The target is a phosphatidylglycerol/phosphatidylinositol transfer protein from the leotiomyceta fungi. The site combines largely hydrophobic strands with neighbouring loops, several containing prolines, and a short helical stretch.

Target sequence: MKLLSTTAAVLLLAAPLSASARSLDFFDFNQQSPISTADKAFPVAGDNPLTYCSDPSNNILQIDSVDLSPNPPQPGQTLTIVAKGTFREKVDEGSKVLLQVKYGLIRLINQEADLCEQIENVDLHCPLEKGKMTFTKDVELPKEIPPGKYSVLADVYTEDKRKITCLEANDIVFNR

The starting design is a 64-residue, three-helix minibinder: SNPESAAVAAIFALFLYLFFGSKGGKKLRKIKKNVLEKLEKAIPGDPEIIELFKKFFEELLKLQ

In silico complex, binder last:
Amino acid sequence: MKLLSTTAAVLLLAAPLSASARSLDFFDFNQQSPISTADKAFPVAGDNPLTYCSDPSNNILQIDSVDLSPNPPQPGQTLTIVAKGTFREKVDEGSKVLLQVKYGLIRLINQEADLCEQIENVDLHCPLEKGKMTFTKDVELPKEIPPGKYSVLADVYTEDKRKITCLEANDIVFNR
Amino acid sequence: SNPESAAVAAIFALFLYLFFGSKGGKKLRKIKKNVLEKLEKAIPGDPEIIELFKKFFEELLKLQ
């Protein structure tokens, strides 16, 4: 009688700890994860208004910093960009850039371009070799930038659709 | 206006410049045409905003 009660109590304590804590905690946290989705915001290191579109940990390009001067960028002024990063593997011909832009609720741009062709505009050339890279550029910004709420996303990927990087800038993220 | 909105708008210009620039401006002119068509359909009652986008793309093409 007492041995059966003591054995049953020990088994119940062991079973609930190993099974119920795993299951119940997992379900409860998953159900309430709207805050966890917001907690996955991924800022780009450095003095800039950029975020990653999603978890960057597996990106081929690991960005060490992006520094904009001035920050925030100013219409009609020269913007200096200093970006430092590490390519985990060579990036070659066939890679693409998708630019998505919204103005208010209007999707203005959803356009793919060839990465290796476009980086020629900034004196970069494919292949982009594995290893560290520093990029420095001065650009003049238009003074006529229409007022409004913008959402900008640049998604960069290989020919076989592996993520190189994905960067975004949203008014919601910067309207603190 | 809001400085953070100006920063995102300037990032928009930067990304167009860096990722869709081309010799002779052919890709940017195509994007300009498509953007203006979408705006004319979506906000036809706001010709001042549409004109600002025309000037914006014309300035981007010059800066190429």

Binder helix 1 lies along the strands, helix 2 covers target Ile106, Leu108 and Ile109, and helix 3 follows target Glu140 to Pro147. None of these binders has been made or assayed, so all structures and outcomes are computed. Each design mutates the incumbent, the best design so far, and is compared with it.

## Design 1: Ala7Ser + Leu52Ser

Predicted affinity increases with Ala7Ser + Leu52Ser. Binder residue 7 moves from target Pro72 to Pro49. In helix 3, Ser52 keeps leucine's contact with target Pro146 and adds a hydrogen bond to Glu144, while binder Leu63 gains target Leu141. A hydroxyl plausibly suits the acidic loop residue, though neither mutation can be credited alone. Both are carried forward.

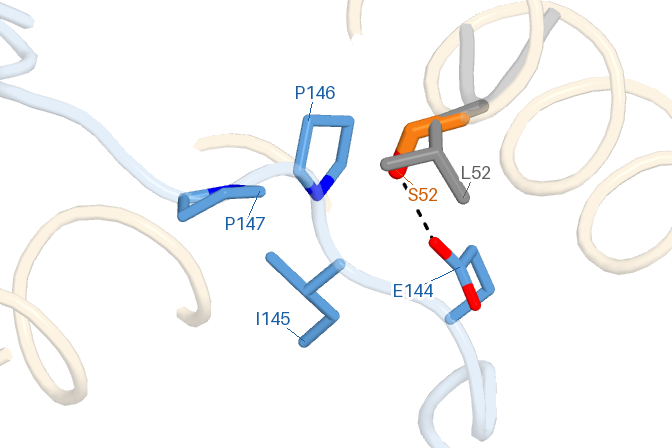
Leu52Ser beside target Glu144 to Pro147, with the old side chain gray, the new one orange and target residues blue. The close-ups each come from a single predicted structure, whose polar contacts are dashed; the discussion ignores those that don't recur across predictions.

## Design 2: Leu16Ile + Phe53Val

With Leu16Ile + Phe53Val, the modelled interaction gets much weaker. In the incumbent, Leu16 touches target Ile109, and Phe53 bridges target Tyr103, Leu108, Pro146 and Tyr150. The variant cannot be placed reliably, so its contacts are unknown. Valine is probably too short to replace the ring, and both new side chains are beta-branched, which helices tend to disfavor.

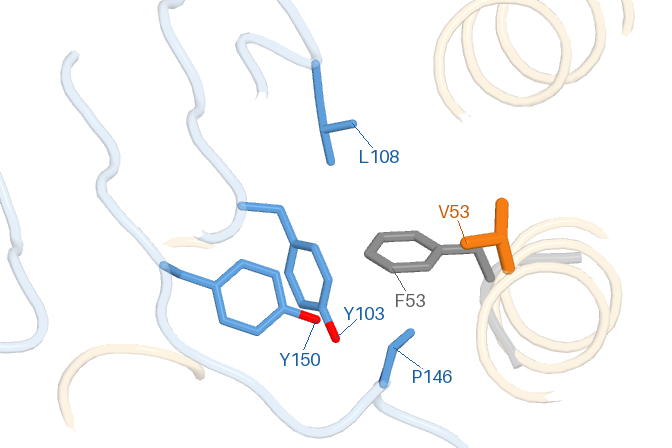
Phe53Val, laid onto the incumbent's pose, with target Tyr103, Leu108, Pro146 and Tyr150.

## Design 3: Ala10Val + Tyr17Asp

Ala10Val + Tyr17Asp is predicted to be harmful. Binder Val10 keeps target Pro73 and adds Pro75, Leu141 and Ile145, but Asp17 loses the tyrosine's contact with target Val139. The binder shifts, and its Val8 and Ile11 both leave target Ala169. Either crowding by valine or a charge facing the hydrophobic strand could be responsible.

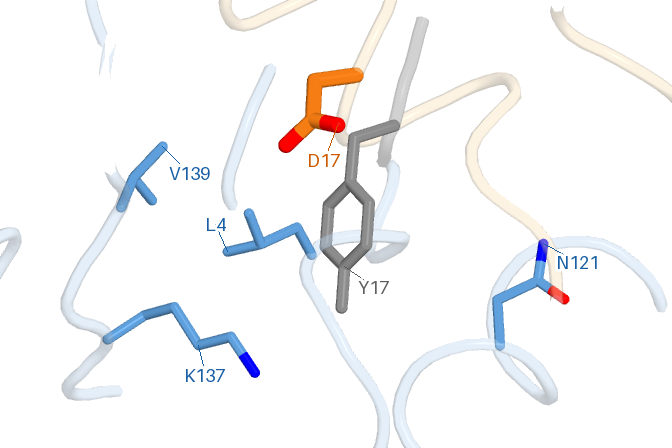
Tyr17Asp with target Leu4, Asn121, Lys137 and Val139.

## Design 4: Ile11Phe + Glu59Trp

Predicted binding is greatly reduced by Ile11Phe + Glu59Trp. Binder residue 11 trades target Pro49, Leu50 and Ala169 for Leu17 and Leu68. Binder Trp59 rests on target Glu140 to Pro142 but forfeits glutamate's hydrogen bonds to the backbone of Lys143 and Glu144. Binder Ser52 loses its hydrogen bond too. Added bulk seems a poor substitute for these polar anchors.

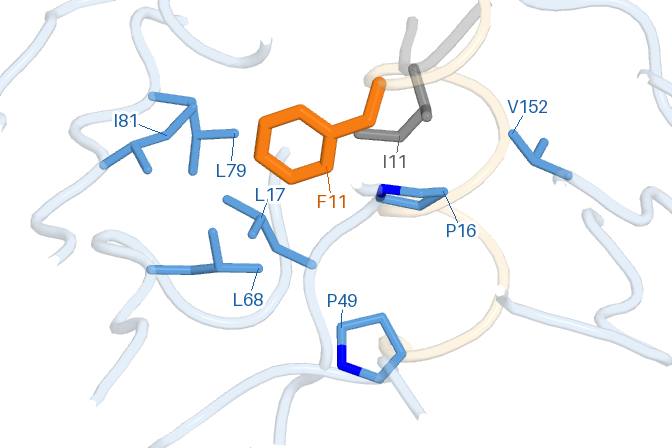
Ile11Phe among target Leu17, Pro49, Leu68 and their neighbours.

## Design 5: Phe19Ile

The modelled interaction gets stronger with Phe19Ile. Near the end of helix 1, phenylalanine touches target Val97, whereas isoleucine also reaches Leu99, and its backbone hydrogen-bonds to Gln118. Binder Leu14 gains target Leu79 as well. The smaller side chain may let the helix settle against the strands, and it joins the incumbent.

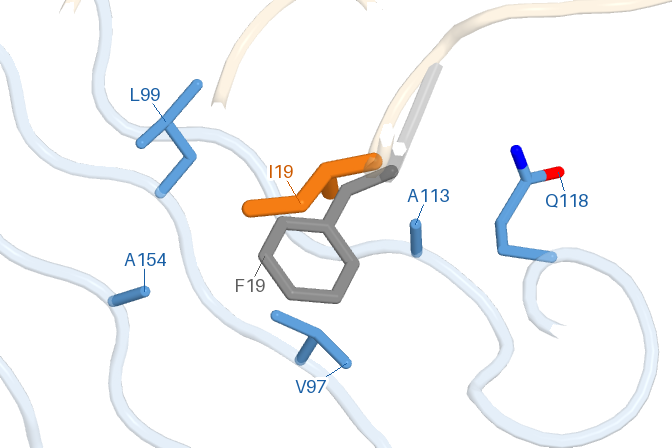
Phe19Ile with target Val97, Leu99, Ala113, Gln118 and Ala154.

## Design 6: Glu4Tyr + Leu63Gln

Predicted affinity is far lower for Glu4Tyr + Leu63Gln. Binder Glu4 has no lasting partner, and tyrosine only grazes target Asn48, Pro49 and Ile172. Binder Leu63 sits against target Glu140, Leu141 and Pro142, which glutamine hardly reaches. Losing that nonpolar packing is the likelier cause.

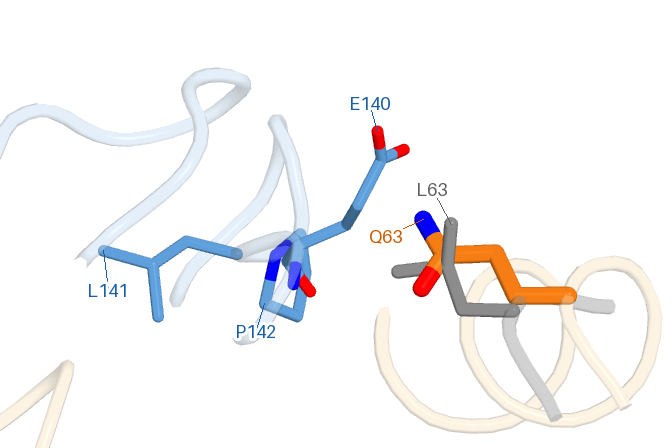
Leu63Gln beside target Glu140, Leu141 and Pro142.

## Design 7: Phe12Ile + Phe20Leu

Phe12Ile + Phe20Leu sharply decreases predicted affinity. Binder residue 12 keeps target Tyr150 but swaps Val101 for Val152. Binder residue 20 keeps target Leu99 and Gln111 but loses Glu112 and Ala113. Removing both rings probably leaves the strand surface underfilled, though their shares cannot be separated.

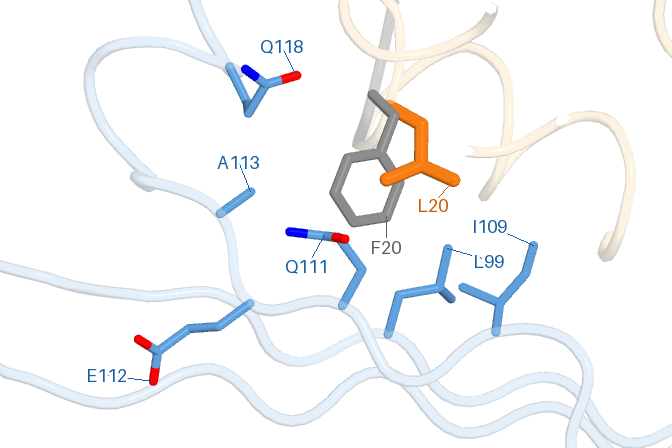
Phe20Leu near target Leu99, Gln111, Glu112 and Ala113.

## Design 8: Glu4Tyr + Ala9Gly

Predicted binding is improved by Glu4Tyr + Ala9Gly, and both are kept. The local contacts do not explain why: Tyr4 merely brushes target Asp171, and Gly9 loosens alanine's contact with target Tyr150. Elsewhere, binder Phe12 gains target Ile109, binder Ile49 gains target Pro147, and binder Lys38 hydrogen-bonds to the target's Leu108 backbone. The helices may be seated slightly differently.

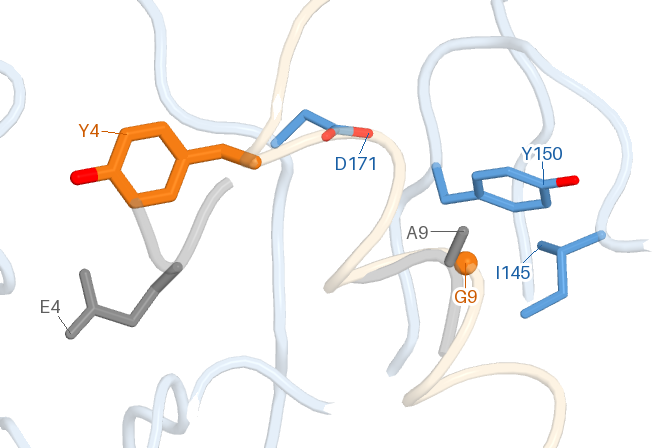
Glu4Tyr + Ala9Gly, with the old binder laid onto the new pose, near target Ile145, Tyr150 and Asp171.

## Design 9: Phe12Leu + Leu18Pro

Phe12Leu + Leu18Pro is predicted to be very harmful. Binder Leu12 retains target Val101 and Tyr150 but loses Ile109. Binder Leu18 only skims the target's helix, while Pro18 touches target Thr7 and makes a backbone hydrogen bond to Asn121. Proline lacks the amide hydrogen a helix needs, so it may distort helix 1, whose Val8 loses target Ala169 to Asp171.

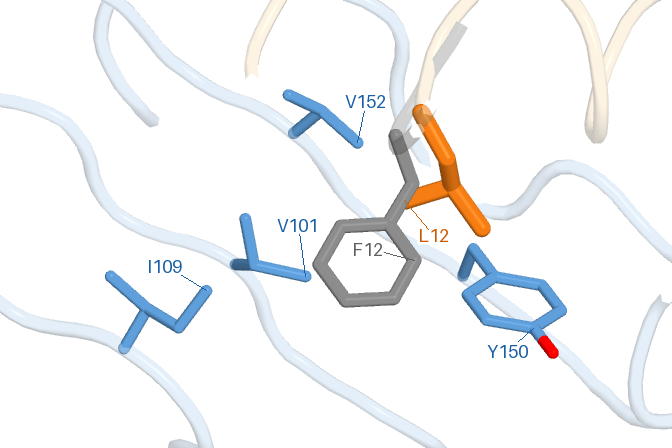
Phe12Leu with target Val101, Ile109, Tyr150 and Val152.

## Design 10: Val8Ile + Tyr17Lys

Predicted binding is essentially unchanged by Val8Ile + Tyr17Lys, so the incumbent stays. Like valine, binder Ile8 covers target Tyr150 and Ala169 to Asp171. Binder Lys17 preserves the contact with target Val139 and hydrogen-bonds to the Glu140 backbone. Lysine's long hydrocarbon stem can apparently stand in for the ring, unlike the short aspartate of design 3. New hydrogen bonds to target Gln118 bring no net gain.

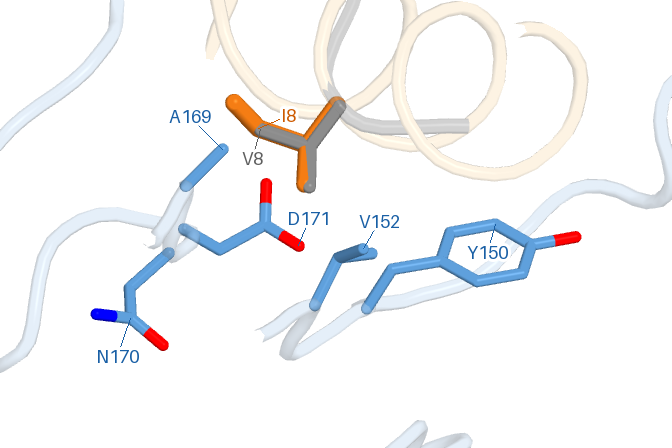
Val8Ile with target Tyr150, Val152 and Ala169 to Asp171.

## Design 11: Ser5Gly + Phe12Leu

Ser5Gly + Phe12Leu is predicted to be harmless, but is not adopted. Binder residue 5 makes only glancing contact either way. Binder Leu12 holds target Val101 and Tyr150, exchanging Ile109 for Val152. This tolerance points to proline as the main problem in design 9.

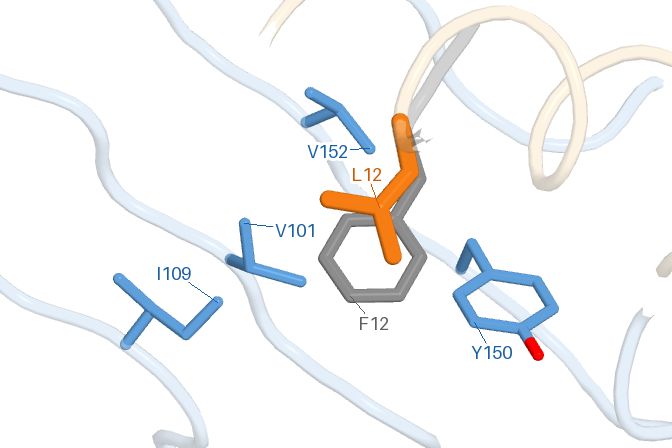
Phe12Leu among target Val101, Ile109, Tyr150 and Val152.

## Design 12: Leu63Gln

With Leu63Gln alone, the modelled interaction gets far weaker. Packing against target Glu140 to Pro142 again fades, and distant binder Val8 loses target Ala169 and Asn170. Leucine seems to pin down the end of helix 3 in a way that polar glutamine cannot, which could account for design 6.

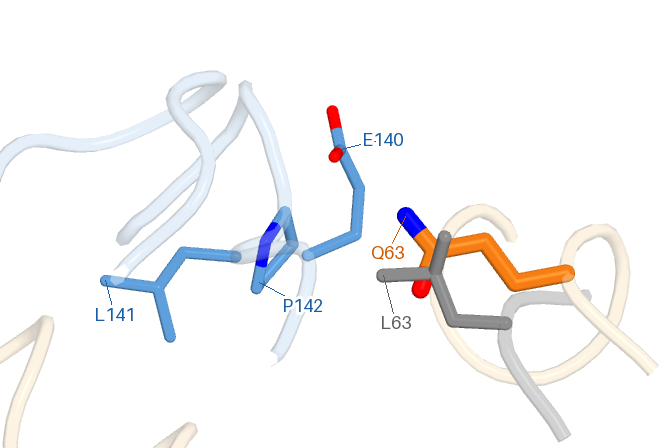
Leu63Gln with target Glu140 to Pro142.

## Design 13: Phe20Tyr

Predicted affinity decreases with Phe20Tyr. The ring still touches target Leu99 and Ala113, but packing against Gln111 and Glu112 gives way to a hydrogen bond to the Gln111 backbone. That bond may not repay the lost packing and the cost of stripping water from the hydroxyl.

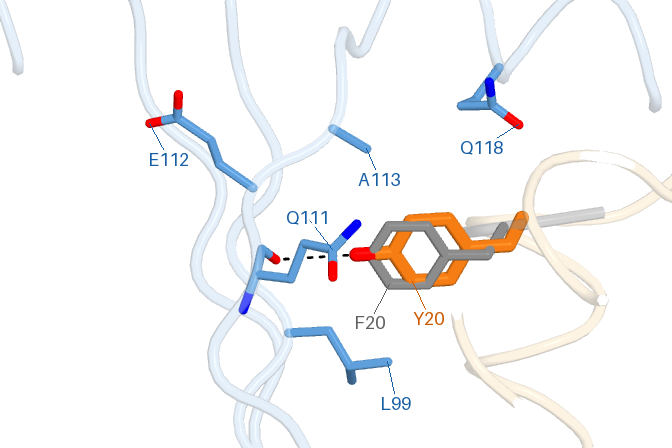
Phe20Tyr with target Leu99, Gln111 to Ala113 and Gln118.

## Design 14: Ser5Ala

Ser5Ala leaves predicted affinity about the same and is not kept. Serine lightly touches target Gly148, Tyr150 and Asp171, while alanine hydrogen-bonds to Asp171 through its own backbone. As in design 11, the hydroxyl appears dispensable.

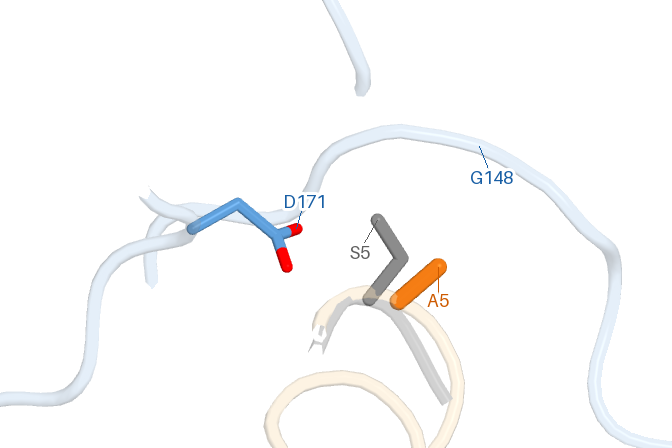
Ser5Ala near target Gly148 and Asp171.

## Design 15: Ile49Lys

Predicted binding is strongly reduced by Ile49Lys. In helix 3, isoleucine lies against target Tyr103 and Pro147, but lysine keeps only Tyr103. The binder moves, and its Val8 loses target Ala169 to Asp171. This patch of rings probably prefers a compact, uncharged partner.

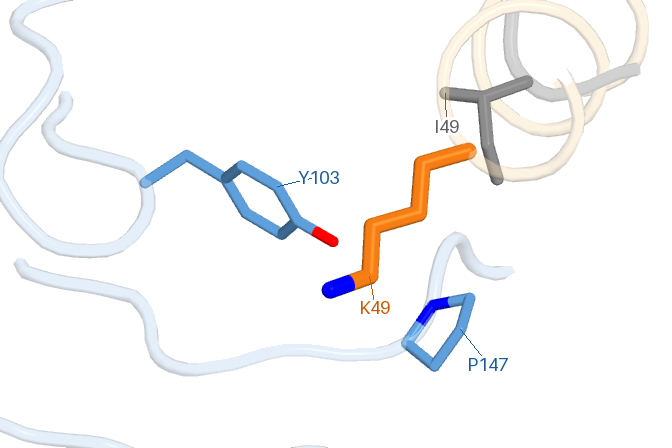
Ile49Lys with target Tyr103 and Pro147.

## Design 16: Ile11Phe + Leu63Trp

Ile11Phe + Leu63Trp gives much lower predicted affinity. Binder Phe11 keeps isoleucine's partners and adds target Leu68 and Pro73, while Trp63 holds target Leu141 and Pro142 but loses Glu140. Binder Tyr17 leaves target Val139, and binder Gly21 loses its hydrogen bond to target Asn121. Either large ring may prop the interface apart.

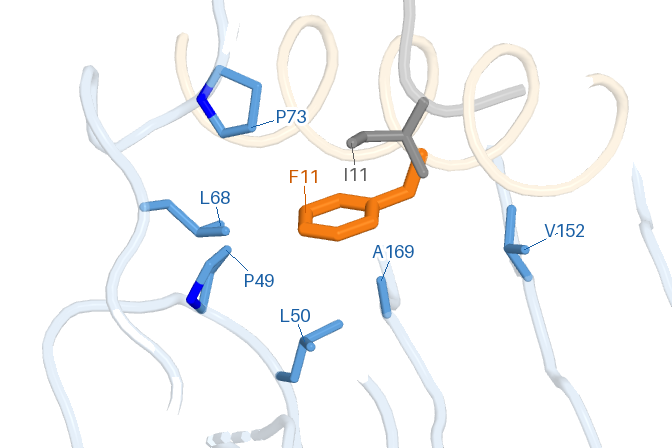
Ile11Phe among target Pro49, Leu50, Leu68, Pro73, Val152 and Ala169.

## The best design

Design 8 is the overall best. It carries Glu4Tyr + Ala7Ser + Ala9Gly + Phe19Ile + Leu52Ser, and its predicted affinity is far higher than the starting design's, with a confidently modelled interface.

Final sequence: SNPYSASVGAIFALFLYLIFGSKGGKKLRKIKKNVLEKLEKAIPGDPEIIESFKKFFEELLKLQ

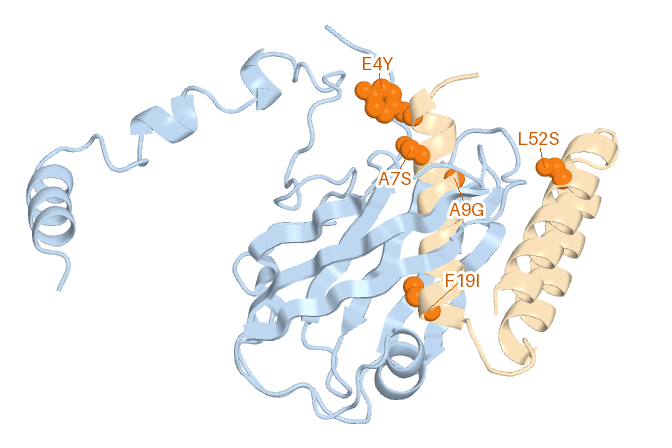
The final complex, with the target pale blue, the binder pale orange and the mutated side chains as orange spheres.

## What this target wants

The predictions favor a hydrophobic helix 1 with carefully sized side chains: aliphatic at binder positions 8, 11, 14, 16 and 19, phenylalanine at 15 and 20, and phenylalanine or leucine at 12. Position 17 suits a side chain long enough to reach target Val139, and small residues suit 5, 7, 9 and 10. Helix 2, never varied here, contributes nonpolar packing and a salt bridge from its Lys27 to target Glu117.

On helix 3, they favor hydrophobic Ile49, Phe53, Phe56 and Leu63 along the target's proline-rich stretch, with binder Ser52 and Glu59 supplying hydrogen bonds. They disfavor lysine at 49, glutamine at 63 and tyrosine at 20. The paired mutations also suggest avoiding proline within helix 1, aspartate at 17, a small residue at 53, and large rings at 11, 59 or 63.